Researcher: The target is an opioid growth factor receptor (OGFr) conserved domain-containing protein from Marinicauda pacifica, possibly just one domain of it.

Target sequence: MLTLGQNEEACVSALLEFLEGEGLPGHGLTIDEILASSNDQLERDHQFIQWVFPNRQPSRFNWSAPVLTEAEIEGICQSGVAAVYLRRALARMRKFYSETDAWMAPKDHNHLRITRILEAAALLLGIDEARRFLHFVEERVSNGETPVS

Starting antibody Fv: VH: QVQLVQSGAEVKKPGSSVKVSCKASGGTFSNDWFSWVRQAPGQGLEWMGWIYTGDGETNYAQKFQGRVIITADESSNTAYMELNSLKSEDTAVYYCAKDLNKKKRKKGKVDFDYNIIWGQGTMVTVSS VL: DIVLTQTPLSLPVSLGDQASISCRSSQSLNFLGLFTFFHWYLQKPGQSPKLLIYKRPNYFSGVPDRFSGSGSGTDFTLKISRVEAEDLGVYFCSQDNVLEVGTFGAGTKLELK

A model of the two together, with the target as the first chain:
């Protein structure tokens, strides 16, 4: 016999609270503070990407990194506040990738970050949002490369 | 001029482990990609996995998942590959490799000189 | 996993011949140029492999003009316009990206007839 209260409790998590503007457990930074960070700070920060753009994959080196559950995906998808923050995070990352160019090297750790951003956007905001971000990246790469003969 | 110098040849028994080192010299050891590749005698090349030294993230080929551990020590400029539960099929030369990127700028655009440099190889022989 | 199929596995030549080596990928390699790179390596006996060419038109410094690479998607070709003794060895194609561990073709041995 299922009760009505169980699903309400399952949607509350540290990850959802963070995506709604609360600070990280133990760390204290809010998503607002992370998105206000400089390009250099975002490049060096190895933790923010896993909280701002979570997916179903565990991190080998950040054991506190969240791993999305199906209940969390549902809760985040139903949160208008989280959607606003996620869209702002996408805009911040577009700004980062438009203002920097080191990531366009043949191999760069930002290729992993971009993949995670696309996965989270598809899961949490929908495929159209992910395709828009992908199109931005593809356009930036095409304009940033010059054939040398 | 960046060079990769690997540890010496090893002879191991089945069931044991080996840890091969790869020391980078002549440059900086940060935010770099190190890969491990092996080549059994008379055979082709086989990627084993990589590490990104900026955050320590690794990825391993499916064949080696659960048996290989790739690490890096920034203080000694050294990457390591440990292969556990050795079998005779693991007899091979083990190479480390490092990506090199040099940014070039042209008016309005950016490009890169890209290379991969390789260590000299480490022979690991697994026999009883 | 992306499988790279090289043909031929052995290519006997005379010095001065034109040589052509093919590599076919099981999946298209054109998805986001940043995430997947195609390479050609030469390995001489007793030596580590050396990068000859990657997919973009940029060449490693010191690669002779007689080497050229072409192809996109699934089909890639390395051509040598006039084979010299220093060109003998085993040629490997390879693909690499940060999402998965890369793969190699089985190799093509360029050898004298």
């Amino acid at each position: 016999m299922l009760t009505l209260g169980q699903n309400e409790e399952a949607c509350v998590s540290a990850l959802l609270e963070f995506l709604e503007g609360e600070g990280l457990p133990g760390h204290g930074l809010t998503i607002d503070e992370i998105l206000a960070s400089s390009n250099d700070q975002l490049e060096r920060d190895h933790q923010f990407i896993q909280w701002v753009f979570p997916n179903r994959q565990p991190s080998r080196f950040n054991w506190s990194a969240p791993v999305l559950t199906e209940a969390e995906i549902e809760g985040i998808c139903q949160s208008g506040v989280a959607a606003v923050y996620l869209r702002r995070a996408l805009a911040r990352m577009r700004k980062f990738y438009s203002e920097t160019d080191a990531w366009m090297a043949p191999k760069d750790h930002n290729h992993l970050r971009i993949t995670r951003i696309l996965e989270a956007a598809a899961l949490l905001l929908g495929i159209d949002e992910a395709r828009r971000f992908l199109h931005f990246v593809e356009e930036r790469v095409s304009n940033g490369e010059t054939p040398v003969s | 001029q960046v060079q990769l110098v690997q540890s010496g040849a090893e002879v191991k028994k089945p069931g044991s482990s080996v840890k091969v080192s790869c020391k980078a010299s002549g440059g900086t050891f940060s935010n770099d990609w190190f890969s491990w590749v092996r080549q059994a005698p008379g055979q082709g090349l086989e990627w084993m996995g990589w590490i990104y030294t900026g955050d320590g993230e690794t990825n391993y080929a499916q064949k080696f998942q659960g048996r290989v551990i790739i690490t890096a020590d920034e203080s000694s400029n050294t990457a390591y590959m440990e292969l556990n539960s050795l079998k005779s099929e693991d007899t091979a030369v083990y190479y480390c490799a490092k990506d090199l990127n040099k940014k070039k700028r042209k008016k309005g655009k950016v490009d890169f000189d890209y290379n991969i440099i390789w260590g000299q190889g480490t022979m690991v022989t697994v026999s009883s | 996993d992306i499988v790279l199929t090289q043909t031929p596995l052995s290519l006997p030549v005379s010095l001065g011949d034109q040589a052509s080596i093919s590599c076919r990928s099981s999946q298209s390699l054109n998805f986001l140029g940043l995430f997947t790179f195609f390479h050609w390596y030469l390995q001489k006996p007793g030596q580590s492999p050396k990068l000859l060419i990657y997919k973009r038109p940029n060449y490693f410094s010191g690669v002779p003009d007689r080497f050229s690479g072409s192809g996109s998607g699934t089909d890639f070709t390395l051509k040598i316009s006039r084979v010299e003794a220093e060109d003998l060895g085993v040629y490997f194609c390879s693909q690499d990206n940060v999402l998965e561990v890369g793969t190699f073709g089985a190799g093509t041995k360029l050898e004298l007839k």

Where is the site?

Modeller: It spans the target's Ala105 to Asp108 loop, nearby helices bearing Met104, His109, His111 and Val141, and loops around His46 and Phe61. Antibody residues are marked heavy or light and numbered sequentially along each chain; all others are the target's. Every structure and binding effect here is computed, not measured.

Researcher: Each candidate is compared with its parent, the best design so far. What does heavy S35R + heavy F112V + light F35Y do?

Modeller: Computed binding goes down sharply, and no reliable pose emerges. In the parent, heavy Phe112 lies against Met104, Ala105 and Pro106, light Phe35 meets His111 and Ile114, and heavy Ser35 grazes Lys107. Losing a ring or bringing arginine near lysine could hurt, but the effects can't be separated.

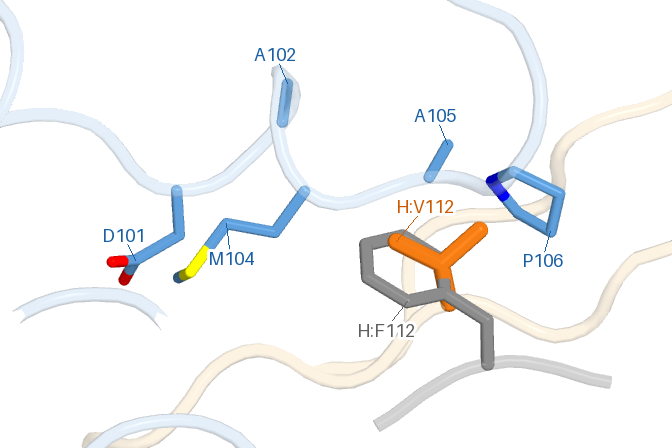
Heavy F112V near Met104, Ala105 and Pro106, with the old side chain gray, the new one orange and target residues blue. In every panel, a dashed line is a polar contact in that particular model; the text counts only contacts that most of the models share.

Researcher: And heavy N101T + heavy F112I?

Modeller: The modelled interface deteriorates badly, again without a trustworthy pose. Heavy Asn101 touches Ala105 in the parent, beside the patch under heavy Phe112. Both failed candidates put a branched aliphatic residue at heavy 112, hinting that this patch prefers a broad ring.

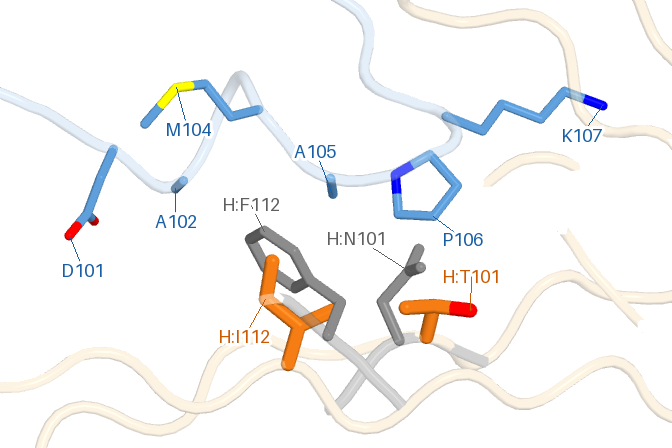
Heavy F112I + heavy N101T, laid onto the parent's pose, near Met104, Ala105, Pro106 and Lys107.

Researcher: What about heavy D99E + heavy D111T + light D96I?

Modeller: Computed binding goes down, and the pose is uncertain. Heavy Asp99 and light Asp96 both form salt bridges with Lys107 in the parent, while heavy Asp111 has no lasting contact. Lengthening one acid and removing the other may leave that lysine poorly paired.

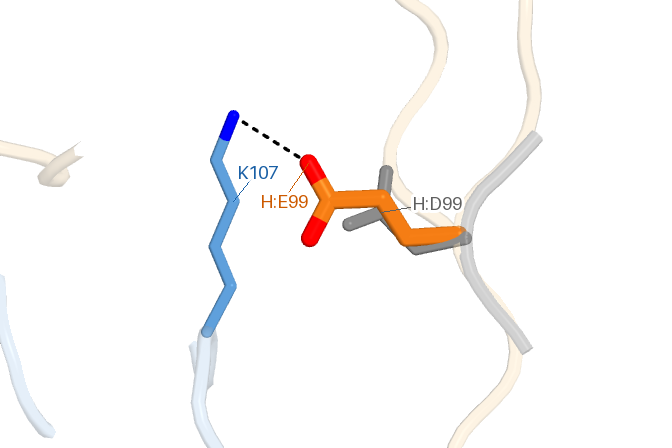
Heavy D99E beside Lys107.

Researcher: How does heavy F112W + light F31E fare?

Modeller: The modelled interface improves, making this the parent. Heavy Trp112 still covers Met104 to Pro106, and its indole can donate a hydrogen bond, here to the Met104 backbone. Heavy Asn101 gains Pro106, although heavy Val110 loses Asp101 and Gly144, and light Leu34 loses Val141. Light 31 stays off the target, so tryptophan is the likelier cause, though it isn't tested alone.

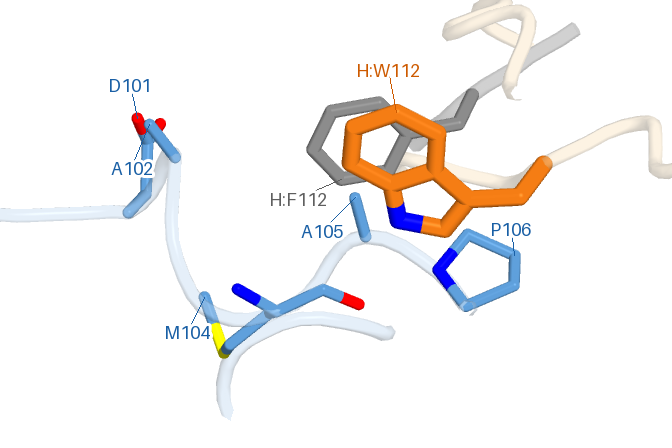
Heavy F112W with Asp101, Ala102, Met104, Ala105 and Pro106.

Researcher: Light L99N?

Modeller: Computed binding holds about level, so the parent stays. Light Leu99 rests against Thr115, and asparagine keeps that contact while adding a hydrogen bond. The new bond may only repay the cost of taking a polar group out of water.

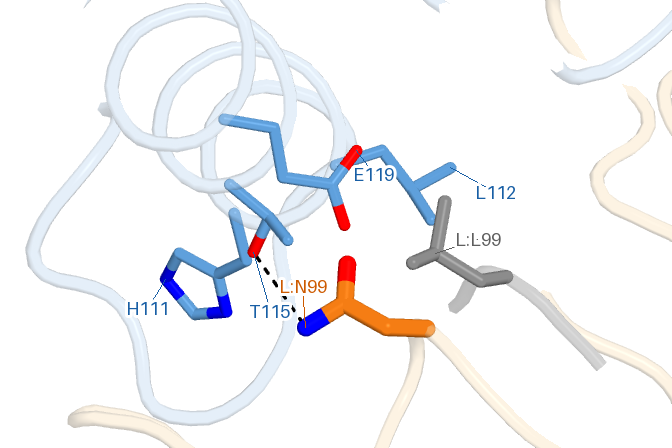
Light L99N near His111, Leu112, Thr115 and Glu119.

Researcher: What happens with heavy D99E + heavy Y114L?

Modeller: There is a large drop in computed binding, with no dependable pose. The parent sets heavy Tyr114 against Pro106 and heavy Asp99 against Lys107. Aromatic rings sit well on proline, and glutamate may place its charge too far out, so either mutation could be responsible.

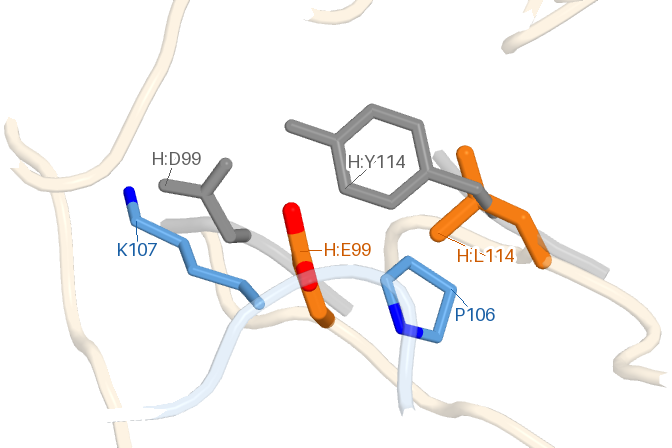
Heavy D99E + heavy Y114L beside Pro106 and Lys107.

Researcher: And heavy W33F?

Modeller: Computed binding goes up, and the mutation is kept. In the parent, heavy Trp33 contacts only Lys107, whereas phenylalanine also reaches Asp108, His109 and Leu112. The smaller ring seems to settle more closely against this stretch.

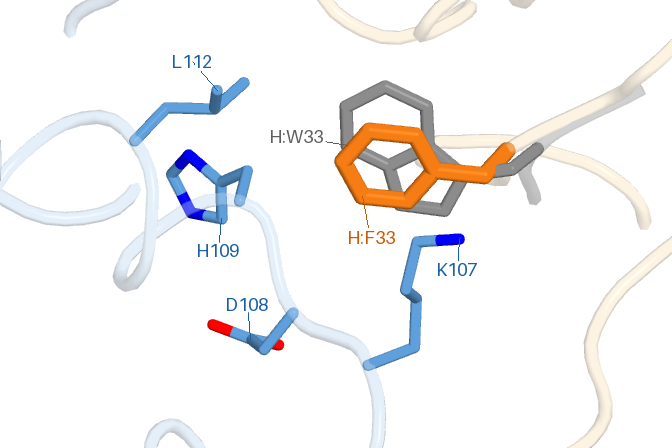
Heavy W33F with Lys107, Asp108, His109 and Leu112.

Researcher: What does light F35D do?

Modeller: The modelled interface deteriorates. Light Phe35 leans on His111 and Ile114, but aspartate holds no stable contact. A short, charged side chain probably can't cover this fairly nonpolar helical surface.

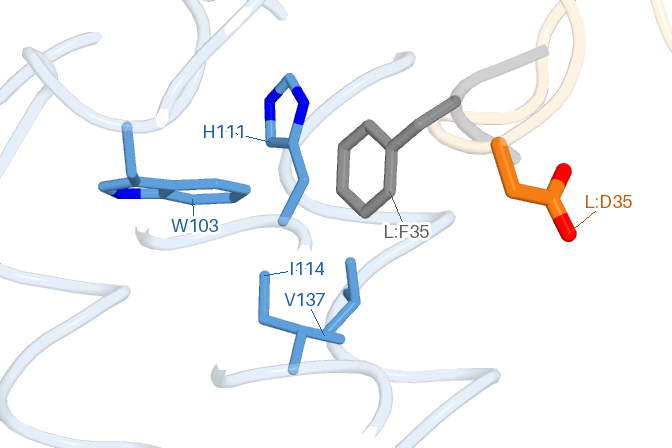
Light F35D near Trp103, His111, Ile114 and Val137.

Researcher: Heavy Y52Q?

Modeller: Computed binding hardly moves, and the parent stands. Glutamine keeps heavy Tyr52's contact with His109 and adds Leu112. Heavy Asn31 also reaches His109, and heavy Asp55 gains hydrogen bonds with His46 and Gln50. The ring appears dispensable, but the extra contacts bring no predicted benefit.

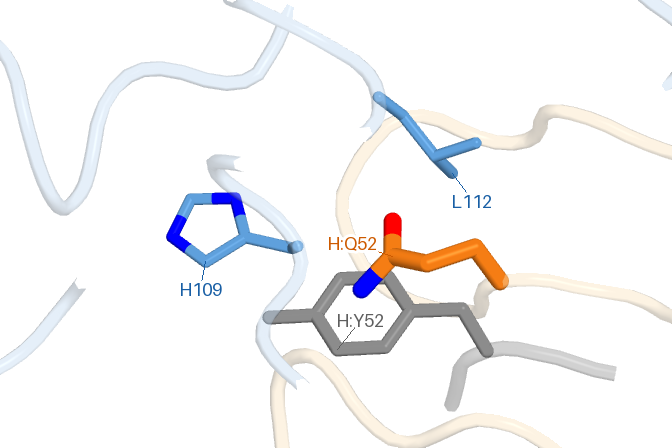
Heavy Y52Q beside His109 and Leu112.

Researcher: How about light V98P + light L99N?

Modeller: The modelled interface improves, and both carry forward. Light Val98 touches Lys107, His111 and Leu112, while proline retains only His111. Light 99 stays on Thr115, and heavy Asp99 loses its salt bridge to Lys107, so the contacts don't explain the gain. Since light L99N alone was neutral on an earlier parent, proline may be helping, perhaps by stiffening the loop.

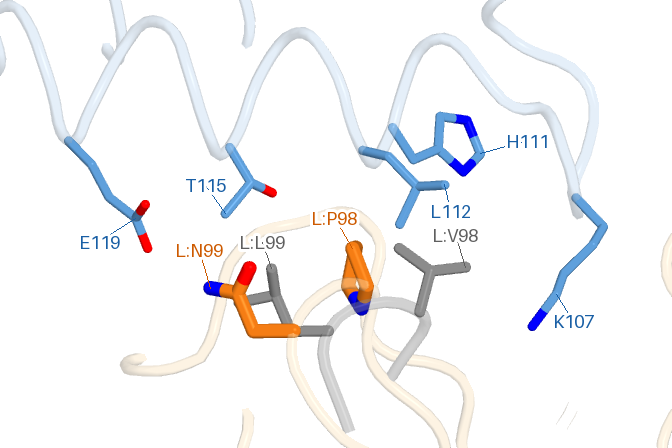
Light V98P + light L99N near Lys107, His111, Leu112 and Thr115.

Researcher: What of heavy E57I + heavy N101F + light N99W?

Modeller: Computed binding goes down steeply. Heavy Phe101 still touches Ala105 to Lys107 but can't make heavy Asn101's side-chain hydrogen bond to the Lys107 backbone. Elsewhere things look favorable: heavy Ile57 firms up a faint contact with Phe61, light Trp99 hydrogen-bonds to Thr115, and the heavy Asp99 salt bridge returns. The lost backbone bond is a plausible but unproven cause.

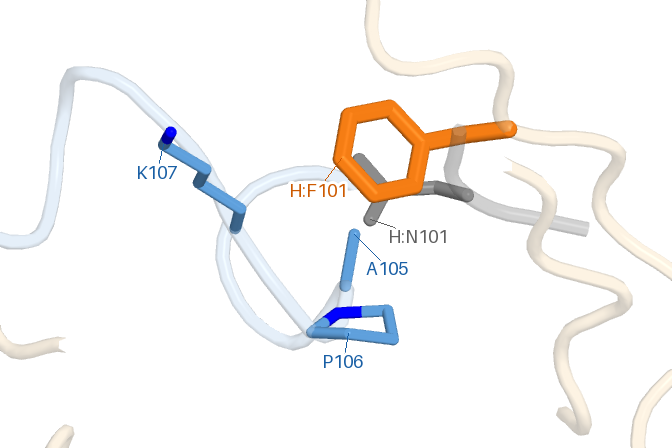
Heavy N101F with Ala105, Pro106 and Lys107.

Researcher: And heavy F33Y + light L34D?

Modeller: A large deterioration of the modelled interface follows. Heavy Tyr33 gives up Leu112, and light Asp34 leaves Val137, Glu138 and Val141, which leucine contacts in the parent. Heavy Trp50, heavy Tyr60 and light Phe35 also lose contacts, although heavy Asp99 regains its salt bridge and light Asn99 reaches Leu112. The added hydroxyl may fit poorly, and Glu138 may repel the new acid.

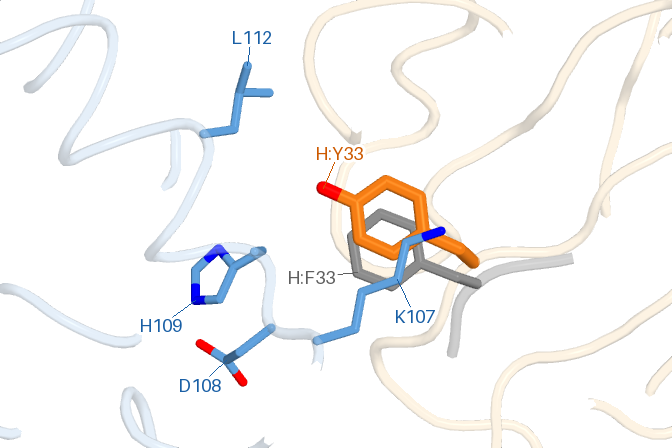
Heavy F33Y near Lys107, Asp108, His109 and Leu112.

Researcher: Heavy Y52H + light P98D + light N99D?

Modeller: Computed binding goes down a long way. Heavy His52 keeps His109 and adds Leu112, with new hydrogen bonds nearby to His46 and His109. However, the light-chain aspartates let go of His111 and Thr115. Heavy 52 tolerated glutamine earlier, so the adjacent acids are the likelier problem.

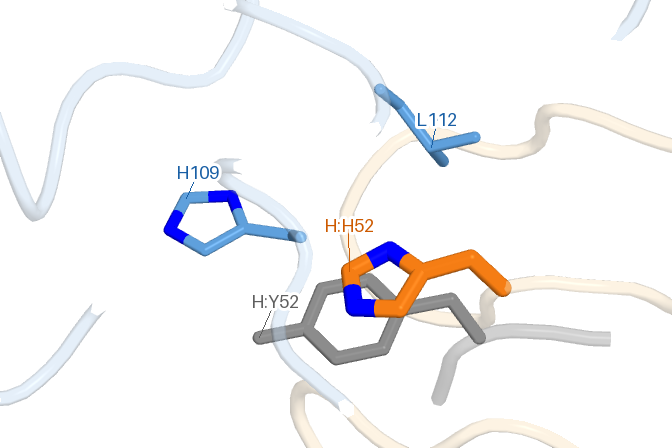
Heavy Y52H beside His109 and Leu112.

Researcher: What comes of heavy I116V + light L34I + light F37L?

Modeller: Computed binding goes up, giving a new parent. Light Ile34 keeps Val137 and Glu138 but drops Val141, light Leu37 takes over phenylalanine's contact with Pro106, and heavy 116 remains off the target. All stay hydrophobic, so a subtler fit may matter, but the contacts show no clear reason.

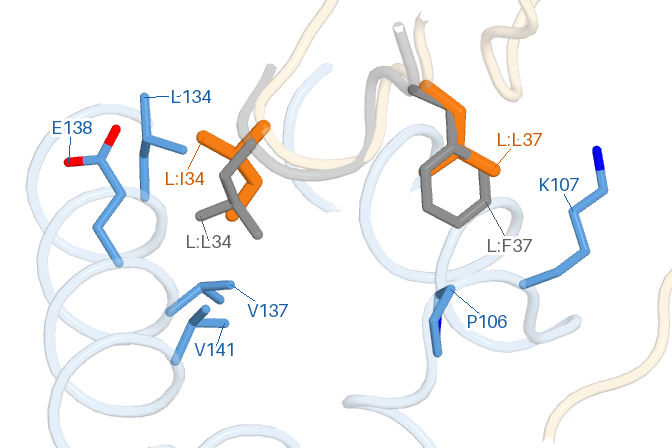
Light L34I + light F37L near Pro106, Val137, Glu138 and Val141.

Researcher: And heavy V110I?

Modeller: The modelled interface is essentially unchanged, so it isn't adopted. Heavy Val110 only brushes Gly144, and isoleucine brushes Asp101 too, while heavy Tyr60 loses Arg60. The extra carbon apparently finds little to bury.

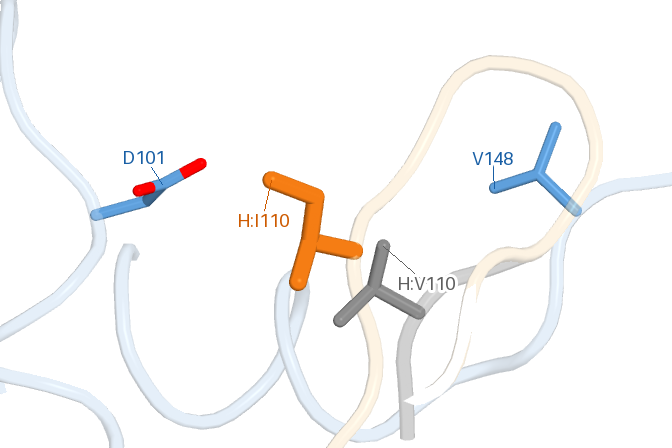
Heavy V110I near Asp101 and Val148.

Researcher: What about heavy V110I + light Y59R?

Modeller: Again computed binding stays about the same, and the parent remains. Heavy Ile110 skims Asp101 and Gly144 to Thr146, while light 59 makes no sustained contact as either residue. Both positions seem peripheral.

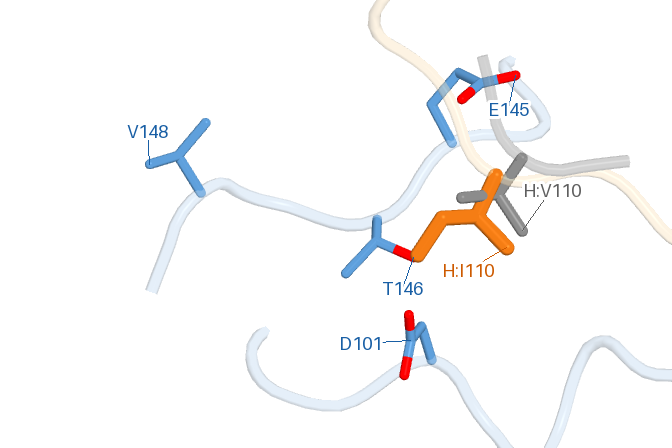
Heavy V110I near Asp101, Glu145, Thr146 and Val148.

Researcher: Heavy D111Y?

Modeller: It leaves computed binding much as it is and isn't kept. Tyrosine reaches Pro147 and Val148, where heavy Asp111 has no regular partner. Those residues lie near the end of the target chain, which may be too mobile to reward contact.

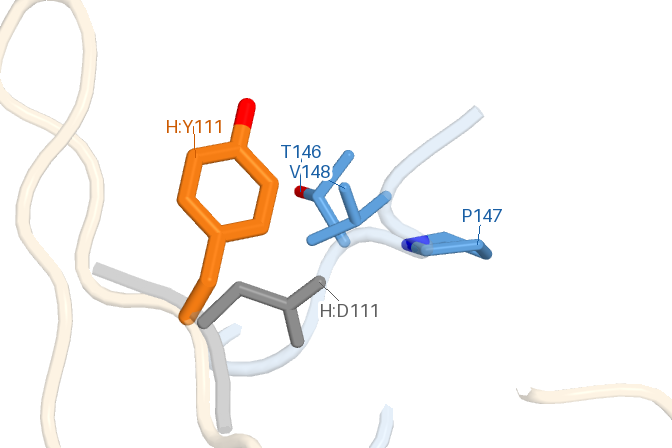
Heavy D111Y with Thr146, Pro147 and Val148.

Researcher: Which design comes out best overall?

Modeller: The one carrying heavy W33F + F112W + I116V and light F31E + L34I + F37L + V98P + L99N. Its computed binding is far above the starting design's, and its pose is predicted with confidence.

Final sequence: VH: QVQLVQSGAEVKKPGSSVKVSCKASGGTFSNDFFSWVRQAPGQGLEWMGWIYTGDGETNYAQKFQGRVIITADESSNTAYMELNSLKSEDTAVYYCAKDLNKKKRKKGKVDWDYNVIWGQGTMVTVSS VL: DIVLTQTPLSLPVSLGDQASISCRSSQSLNELGIFTLFHWYLQKPGQSPKLLIYKRPNYFSGVPDRFSGSGSGTDFTLKISRVEAEDLGVYFCSQDNPNEVGTFGAGTKLELK

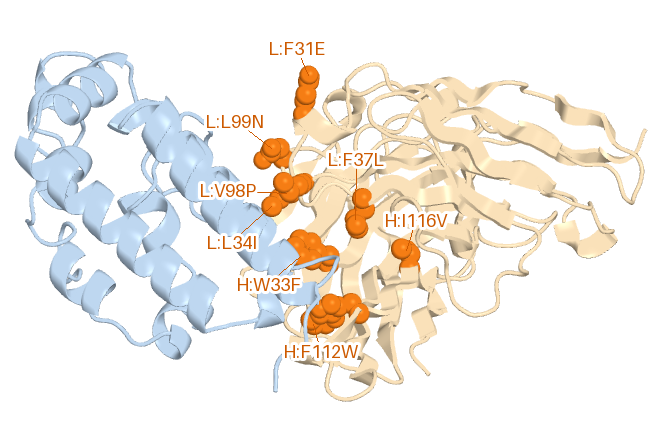
The final complex, with the target pale blue, the binder pale orange and side chains that differ from the start as orange spheres.

Researcher: So what does this target want from a binder?

Modeller: The predictions favor close cover of Met104 through Leu112. That means a broad aromatic at heavy 112, phenylalanine at heavy 33, and heavy Tyr114 and light Leu37 against Pro106. Around Lys107 they favor keeping light Asp96 for its salt bridge, heavy Asp99 alongside, and heavy Asn101 for its backbone hydrogen bond. On the helices, they favor nonpolar side chains: light Phe35, light Ile34 and light Pro98.

They argue against aspartate at light 35 and, less directly because those mutations come in combination, against acids at light 34, 98 and 99, branched aliphatics at heavy 112, and glutamate at heavy 99. Extra contacts from heavy 52, 110 or 111 bring no clear computed gain.